An arginine on an exposed helix stood at the center of this site on a bacterial DUF1330 domain-containing protein, surrounded by acidic side chains from an antibody Fv. All structures and binding effects described here were computed, and none was tested experimentally.

Target sequence: MSAFVIFDVDIHNPERYQDFIREVKPAIESAGARYLARGGPHKVHEGDWSPRRIVLIEFPSVQAWESFYNGPVYQGLKAVRDECSSARLVCVDGLAQ

Starting Fv: VH: QITLKESGPTLVKPTQTLTLTCTFSGFLFTTSIIELSWIRQPPGKALEWLASILADDLKFNNPSLKSRLTVTKDTSKNQVVLTMTNMDPVDTATYYCARTEEDERGDEVTGIWGQGTLVTVSS VL: DIQMTQSPSSLSTSVGDRVTITCRASQDISSALAWYQQKPGKAPKLLIYAASNLYSGVASRFSGSGSGTDFTFTISSLQPEDVATYFCQQARRSPDTFGQGTKLEIK

The predicted pose of the binder on its target:
């Protein structure tokens, strides 16, 4: 049962963030995940929230996401992301397919 | 067929602001996997990356020039615009627009370049 | 910034010879390296990306290898149309940086 990870990223240092997005993509794909949206244009239709850069990723399961998230590769990359951005992210259990 | 074409002045005076336009065709600039970049080459010297822009308006500038560079896009006109302030004779170069995409493995491929435009900065 | 150092700066050799050009990065760039050909008055032409991948439409006599800091570009059998300057480029760490170029001539 797939899991979906949603990132909302506010970028403070774009050049350092460029380094992060170049490194994190192969790590995400090696974990068996795939990008569904990666910073594409978005429009707020309701609410007074202001998302910045939205990334949507599909993982094979919540367990696959949690193993990746807590692993040393991603935690090292997260340290880089934290230097140059502020992020909010959530993992959602998908419907059975 | 994908094409890129640079346009703008070929001669500017020191301290003036340079504005260059890259007009593109043959693709939609609607996905973050496509990047448009400005790269320059002084005569007889190495290429120097200046700035890049993605579809979601994420921008990257060479830090050595960051205070002088602005890159913007107008996807309705198929254009990306570079503005560079306070031009100096050392900025004399051929200015290129280039397109980077990802291959099926996610590797970056900068395969499409404009013909370039020579900008001379002189009194 | 990551500095890219090419060797040699110029090279003169004969048609049919094997040509080798090297590029050294000042820091580990994994495989994030491209090779370009540039003829006078023309834009760069991509030959190799990701250190070893041949770009579409590029002749098979061109190849690249290496990872980390040391990279090699090879022309297996030099042709007259290969007279040009060749550049490497890294895209691992912003800002993207280029080698100074190797000018290739035929004797």
């Amino acid at each position: 049962m797939s899991a979906f990870v949603i990132f909302d990223v506010d970028i403070h240092n774009p050049e350092r963030y460029q380094d992060f997005i170049r490194e994190v993509k192969p790590a995400i794909e090696s974990a068996g995940a795939r990008y569904l949206a990666r910073g594409g244009p978005h429009k707020v239709h309701e609410g007074d929230w202001s998302p910045r850069r939205i990334v949507l990723i599909e993982f094979p399961s919540v367990q696959a996401w949690e193993s990746f998230y807590n692993g040393p590769v991603y935690q090292g990359l997260k340290a880089v992301r934290d230097e140059c951005s502020s992020a909010r992210l959530v993992c959602v259990d998908g419907l059975a397919q | 067929q994908i094409t890129l074409k640079e346009s703008g002045p070929t001669l500017v005076k020191p301290t003036q602001t340079l504005t260059l336009t890259c007009t593109f065709s043959g693709f939609l600039f609607t996905t973050s996997i496509i990047e448009l970049s400005w790269i320059r080459q002084p005569p007889g010297k190495a290429l120097e990356w200046l700035a890049s822009i993605l579809a979601d308006d994420l921008k990257f500038n060479n830090p050595s020039l960051k205070s002088r560079l602005t890159v913007t896009k107008d996807t309705s006109k198929n254009q990306v615009v570079l503005t560079m302030t306070n031009m100096d004779p050392v900025d004399t170069a051929t200015y290129y627009c280039a397109r980077t995409e990802e291959d099926e493995r996610g590797d970056e491929v900068t395969g499409i370049w404009g013909q370039g435009t020579l900008v001379t900065v002189s009194s | 910034d990551i500095q890219m150092t090419q060797s040699p700066s110029s090279l003169s050799t004969s048609v049919g010879d094997r040509v080798t050009i090297t590029c050294r990065a000042s820091q580990d760039i994994s495989s994030a390296l491209a090779w370009y050909q540039q003829k006078p008055g023309k834009a760069p032409k991509l030959l190799i990306y990701a250190a070893s991948n041949l770009y579409s439409g590029v002749a098979s006599r061109f190849s690249g290898s290496g990872s980390g800091t040391d990279f090699t570009f090879t022309i297996s059998s030099l042709q007259p149309e290969d007279v040009a300057t060749y550049f490497c480029q890294q895209a691992r760490r912003s800002p993207d940086t280029f080698g100074q170029g190797t000018k290739l001539e035929i004797k």

That arginine was Arg22. Its helix also presented Glu15, Asp19, Glu23, Lys25 and Glu29, while nearby strands supplied Ile11, Arg38 and Arg53. Antibody residues are marked HC (heavy chain) or LC (light chain) and numbered sequentially along each chain; unmarked residues belong to the target. Each trial modified the template, meaning the best design so far.

## Trial 1

HC K59T/LC R92E changed a lysine that grazed Pro14 and Glu15 and an arginine salt-bridged to Glu23. Predicted binding was reduced. No reliable pose emerged, but a glutamate facing Glu23 would plausibly be repelled.

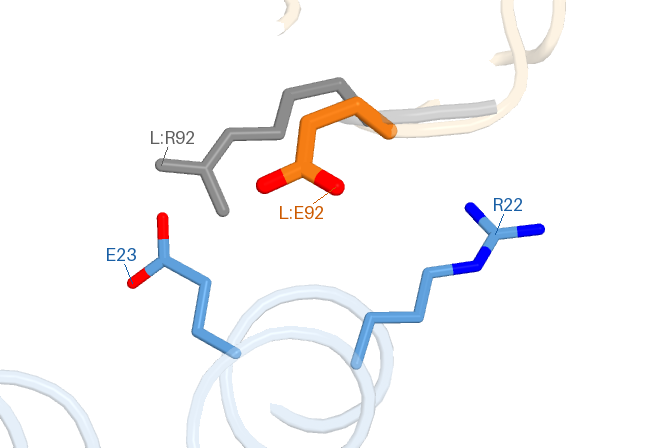
LC R92E overlaid on the template's pose near Arg22 and Glu23, with the old side chain gray, the new one orange and target residues blue. The close-ups each come from a single predicted structure, whose polar contacts are dashed; the discussion ignores those that don't recur across predictions.

## Trial 2

In HC T31N/G106K, the threonine had lacked a steady contact and the glycine had only brushed Lys25. The variant was predicted to bind more tightly and became the template. HC Lys106 packed against Glu29 and made a backbone hydrogen bond to Lys25, while HC Asn31 skimmed Gly40 and Pro41. Positive charge near Glu29 may have helped, even though HC Glu102 lost its bridge to Arg38.

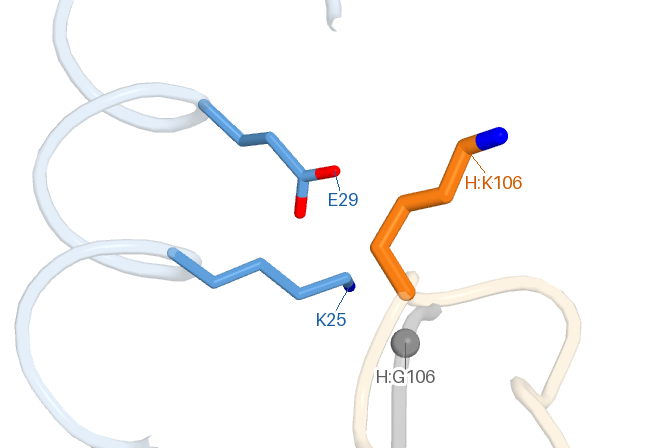
HC G106K beside Lys25 and Glu29.

## Trial 3

HC F60E/E102K replaced a ring resting on Pro14 and Gln18 and a glutamate paired with Lys25. Predicted binding was sharply reduced, and the complex could not be modeled confidently. Lost aromatic packing and repulsion from Lys25 were both plausible causes.

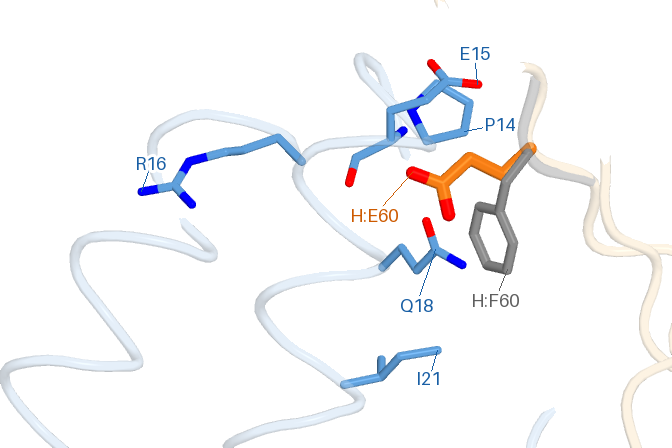
HC F60E overlaid on the template's pose near Pro14, Glu15 and Gln18.

## Trial 4

HC N31M/K106E revisited the asparagine near Gly40 and the lysine against Lys25 and Glu29. This pair was predicted to bind more weakly. HC Met31 found no steady partner, and HC Glu106 lay against Glu29, where like charges probably carried a cost.

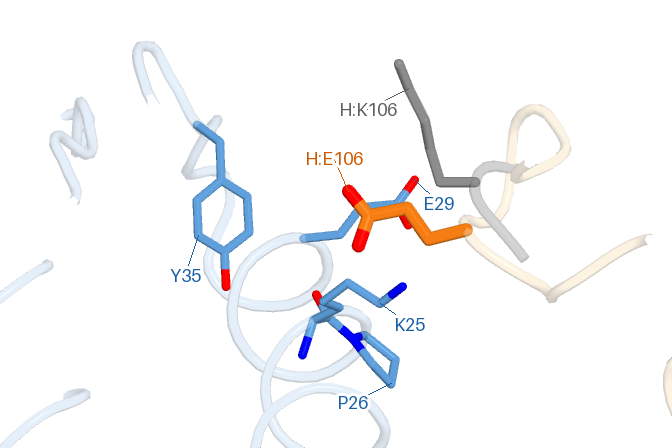
HC K106E with Lys25, Pro26 and Glu29.

## Trial 5

HC E35W/LC R92K altered residues salt-bridged to Arg22 and Glu23, respectively. Predicted binding was essentially unchanged, so the template stayed. Both bridges disappeared, but HC Ser32 and HC Glu102 regained contacts with Arg38, perhaps in compensation.

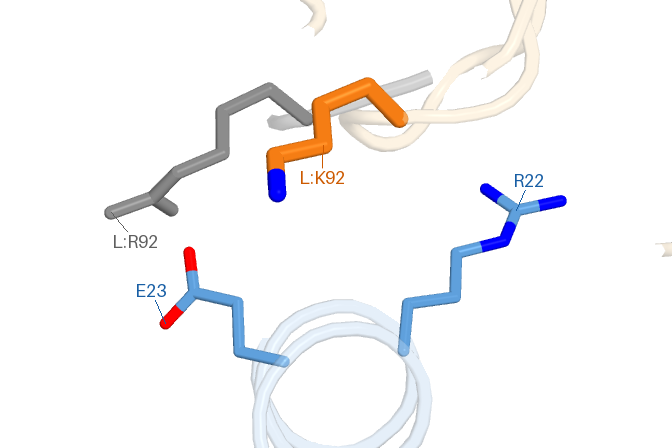
LC R92K near Arg22 and Glu23.

## Trial 6

HC D56T/LC S94Y exchanged an aspartate bridged to Arg53 and a serine that touched Glu15 and hydrogen-bonded with Gln18 and Asp19. The Fv was predicted to bind far more weakly, with no dependable pose. Threonine removed a complementary charge, and tyrosine may have crowded the helix.

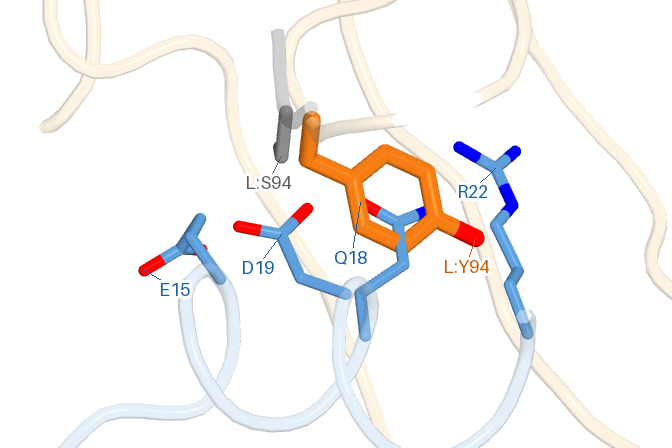
LC S94Y overlaid on the template's pose near Glu15, Gln18 and Asp19.

## Trial 7

HC D56E/LC R92L lengthened the acid paired with Arg53 and removed the charge paired with Glu23. Predicted binding was greatly reduced, leaving the pose uncertain. Glutamate may have fitted poorly beside Gly39, though its effect could not be separated from the leucine's.

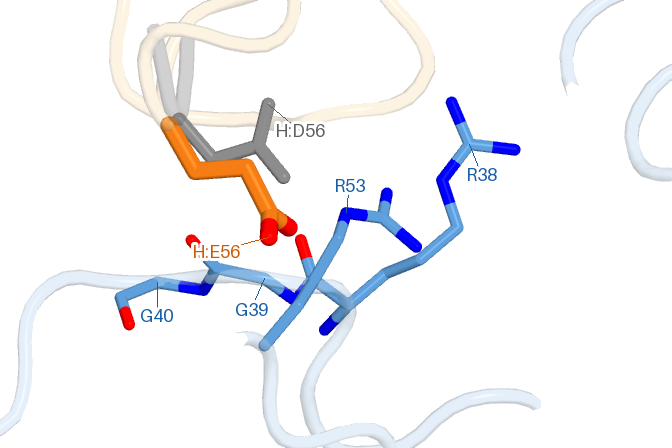
HC D56E overlaid on the template's pose near Gly39, Gly40 and Arg53.

## Trial 8

Before HC I33D/E35Q, the isoleucine lay against Arg38 and the glutamate bridged to Arg22. Predicted binding was improved, and both mutations were carried forward. HC Asp33 formed a salt bridge with Arg38, as did HC Glu102, while HC Gln35 only grazed Gln18 and Arg22. Arg22 still had other acidic partners, so moving a charge toward Arg38 may have been a profitable trade.

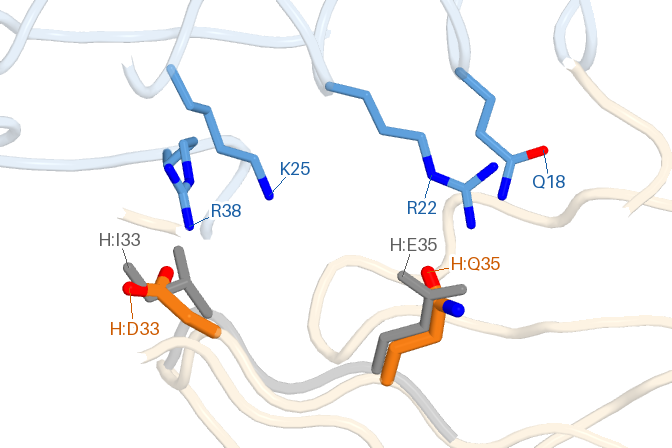
HC I33D/E35Q with Gln18, Arg22, Lys25 and Arg38.

## Trial 9

HC L58E/LC S94R put charges in place of a leucine nestled against Ile11, Tyr17 and Arg53 and the serine bonded to Gln18 and Asp19. The variant was predicted to bind much more weakly and lacked a trustworthy pose. Burying a carboxylate in a largely nonpolar patch is usually costly, and the arginine may have been too bulky.

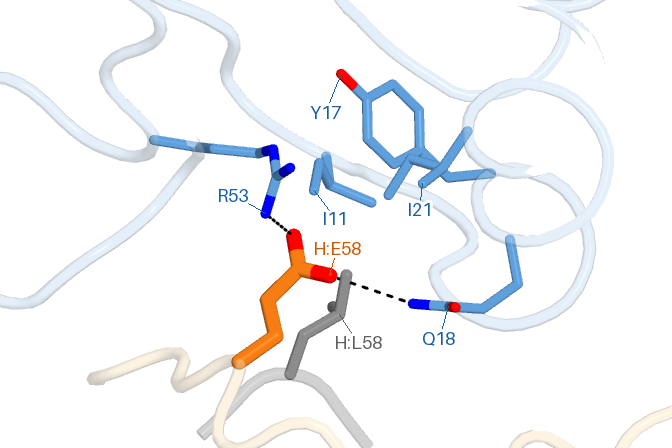
HC L58E among Ile11, Tyr17 and Arg53.

## Trial 10

HC E102D/D107I shortened the acid bridging Lys25 and Arg38 and replaced an aspartate without a steady partner. This design was predicted to bind more tightly and took over as template. HC Asp102 kept only the Lys25 bridge, HC Ile107 lightly touched Pro26, and HC Glu108 gained a bridge to Lys25. The loop may have settled better against the helix.

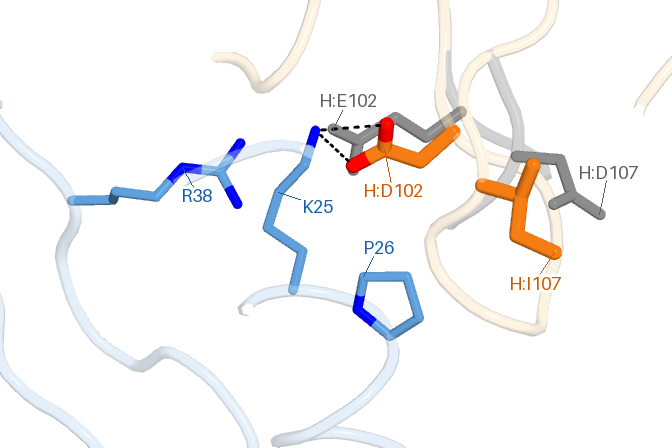
HC E102D/D107I with Lys25, Pro26 and Arg38.

## Trial 11

HC L54E/LC A91L changed a leucine that scarcely reached Ile21 and Arg53 and an alanine whose backbone hydrogen-bonded to Arg22. Predicted binding was about the same, and neither mutation was kept. HC Glu54 bridged to Arg38, while LC Leu91 packed against Arg22 in place of the hydrogen bond. Arg38, already paired, perhaps had little use for another acid.

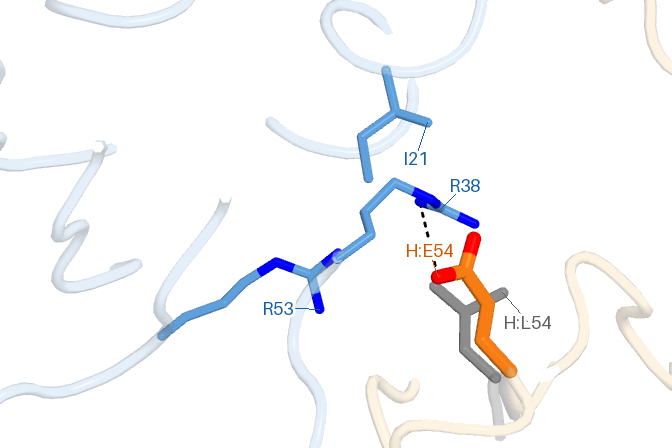
HC L54E near Ile21, Arg38 and Arg53.

## Trial 12

HC F60L/D102S replaced the ring covering Pro14, Glu15 and Gln18 and the aspartate paired with Lys25. A large reduction in predicted binding followed. HC Leu60 touched the same residues, but HC Ser102 offered Lys25 only a hydrogen bond. HC Leu58 lost Tyr17, HC Glu108 lost Lys25 and LC Ser94 lost Gln18, suggesting a wider loosening despite a new bridge from HC Asp33 to Lys25.

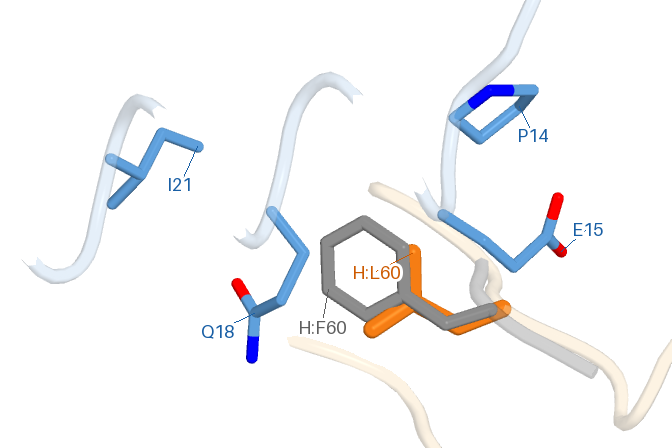
HC F60L against Pro14, Glu15 and Gln18.

## Trial 13

HC D102E/LC A91G restored the longer acid opposite Lys25 and trimmed the alanine bonded to Arg22. With predicted binding effectively unchanged, the template was retained. HC Glu102 reached both Lys25 and Arg38, and LC Gly91 preserved the backbone hydrogen bond, which needs no side chain. Either acid therefore seemed acceptable.

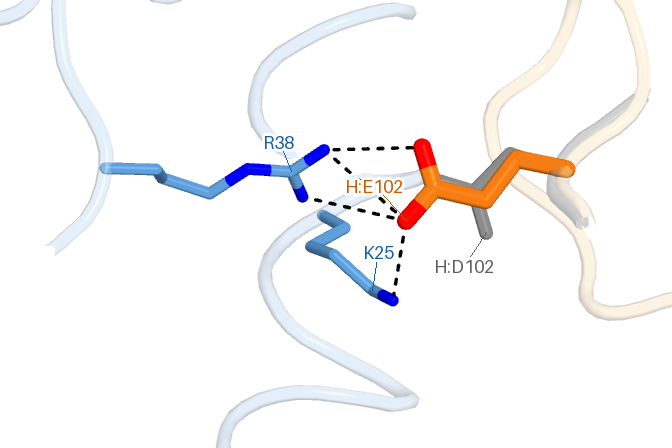
HC D102E with Lys25 and Arg38.

## Trial 14

HC D33R/F60E reversed the charge paired with Arg38 and swapped the ring on Pro14, Glu15 and Gln18 for an acid. The Fv was predicted to bind far more weakly. No convincing pose was found, but both mutations could have brought like charges together, at Arg38 and Glu15.

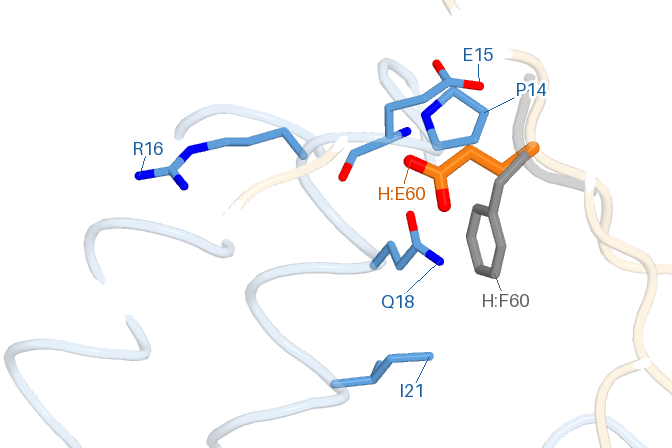
HC F60E overlaid on the template's pose beside Pro14, Glu15 and Gln18.

## Trial 15

LC R92F/D96E changed the salt-bridge partners of Glu23 and Arg22. Predicted binding was reduced. LC Phe92 touched Glu23 without pairing its charge, and LC Glu96 still bridged to Arg22. LC Ala91 lost its hydrogen bond to Arg22, possibly because the longer acid shifted that arginine.

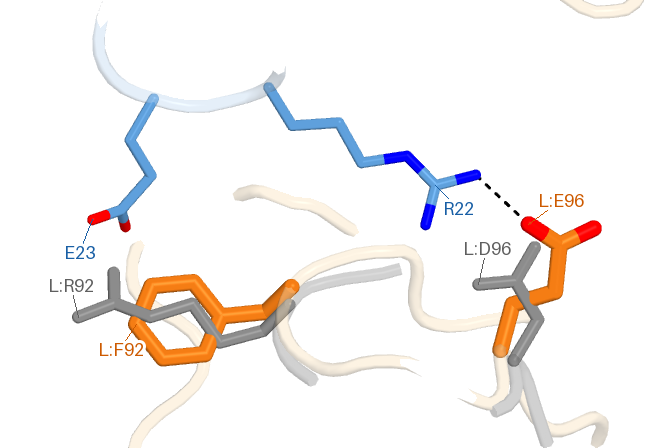
LC R92F/D96E with Arg22 and Glu23.

## Trial 16

HC L54I/LC D96N reshaped the leucine bordering Ile21 and Arg53 and neutralized an aspartate paired with Arg22. The result was predicted to bind more weakly. HC Ile54 remained marginal, while LC Asn96 held Arg22 by a hydrogen bond alone, making the lost charge the likelier cause.

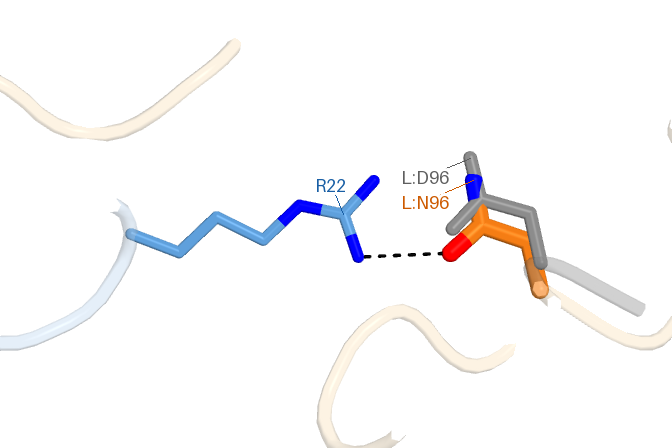
LC D96N beside Arg22.

## Trial 17

HC K106W/LC S94H introduced rings in place of the lysine lying along Lys25, Pro26 and Glu29 and the serine contacting Glu15, Gln18 and Asp19. Predicted binding was strongly reduced. HC Trp106 still met all three partners, but LC His94 made only a backbone hydrogen bond to Gln18. HC Phe60 and HC Asn61 also lost Glu15, hinting that added bulk displaced this end of the interface.

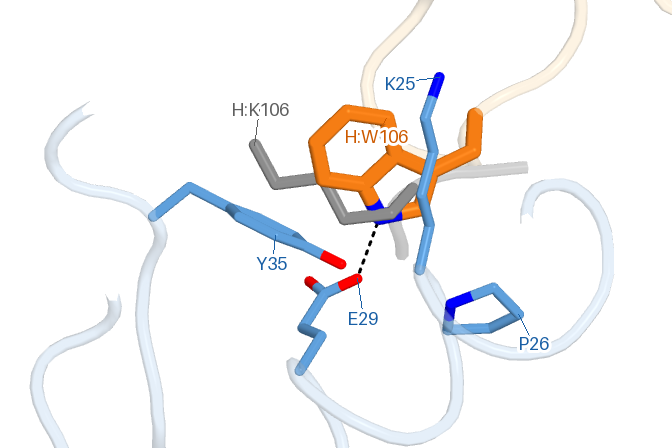
HC K106W with Lys25, Pro26 and Glu29.

## The resulting design

The best design came from trial 10. It carried HC T31N/I33D/E35Q/E102D/G106K/D107I with an unaltered LC, had a confidently modeled interface, and was predicted to bind far more tightly than the start.

Final Fv: VH: QITLKESGPTLVKPTQTLTLTCTFSGFLFTNSDIQLSWIRQPPGKALEWLASILADDLKFNNPSLKSRLTVTKDTSKNQVVLTMTNMDPVDTATYYCARTEDDERKIEVTGIWGQGTLVTVSS VL: DIQMTQSPSSLSTSVGDRVTITCRASQDISSALAWYQQKPGKAPKLLIYAASNLYSGVASRFSGSGSGTDFTFTISSLQPEDVATYFCQQARRSPDTFGQGTKLEIK

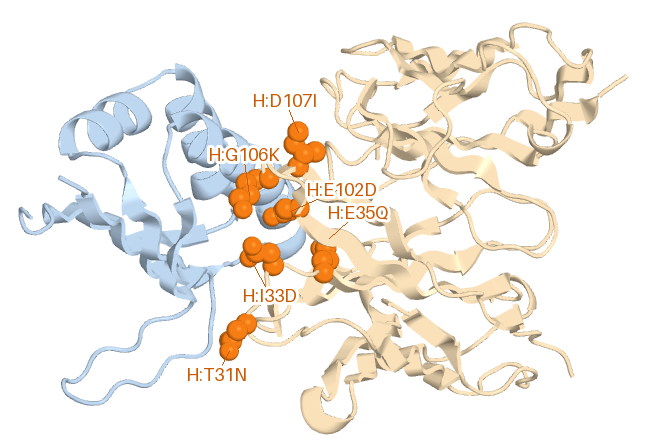
The final complex, with the target pale blue, the antibody pale orange and side chains differing from the start as orange spheres.

Because mutations came in pairs, preferences at single positions remained inferences. The predictions favored acids facing the target's basic residues: HC Asp33 at Arg38, HC Asp56 at Arg53, HC Asp102 or HC Glu102 at Lys25, and HC Glu108 with LC Asp96 at Arg22. Basic side chains suited the target's acids, with HC Lys106 near Glu29, LC Arg92 at Glu23 and the unvaried LC Arg93 at Asp19.

Toward the start of the helix, the models favored close fit: nonpolar HC Leu58, aromatic HC Phe60 and small, hydrogen-bonding LC Ser94. They argued against acids at HC positions 58, 60 and 106 or LC position 92, bulk at LC position 94, and positive charges facing Lys25 or Arg38.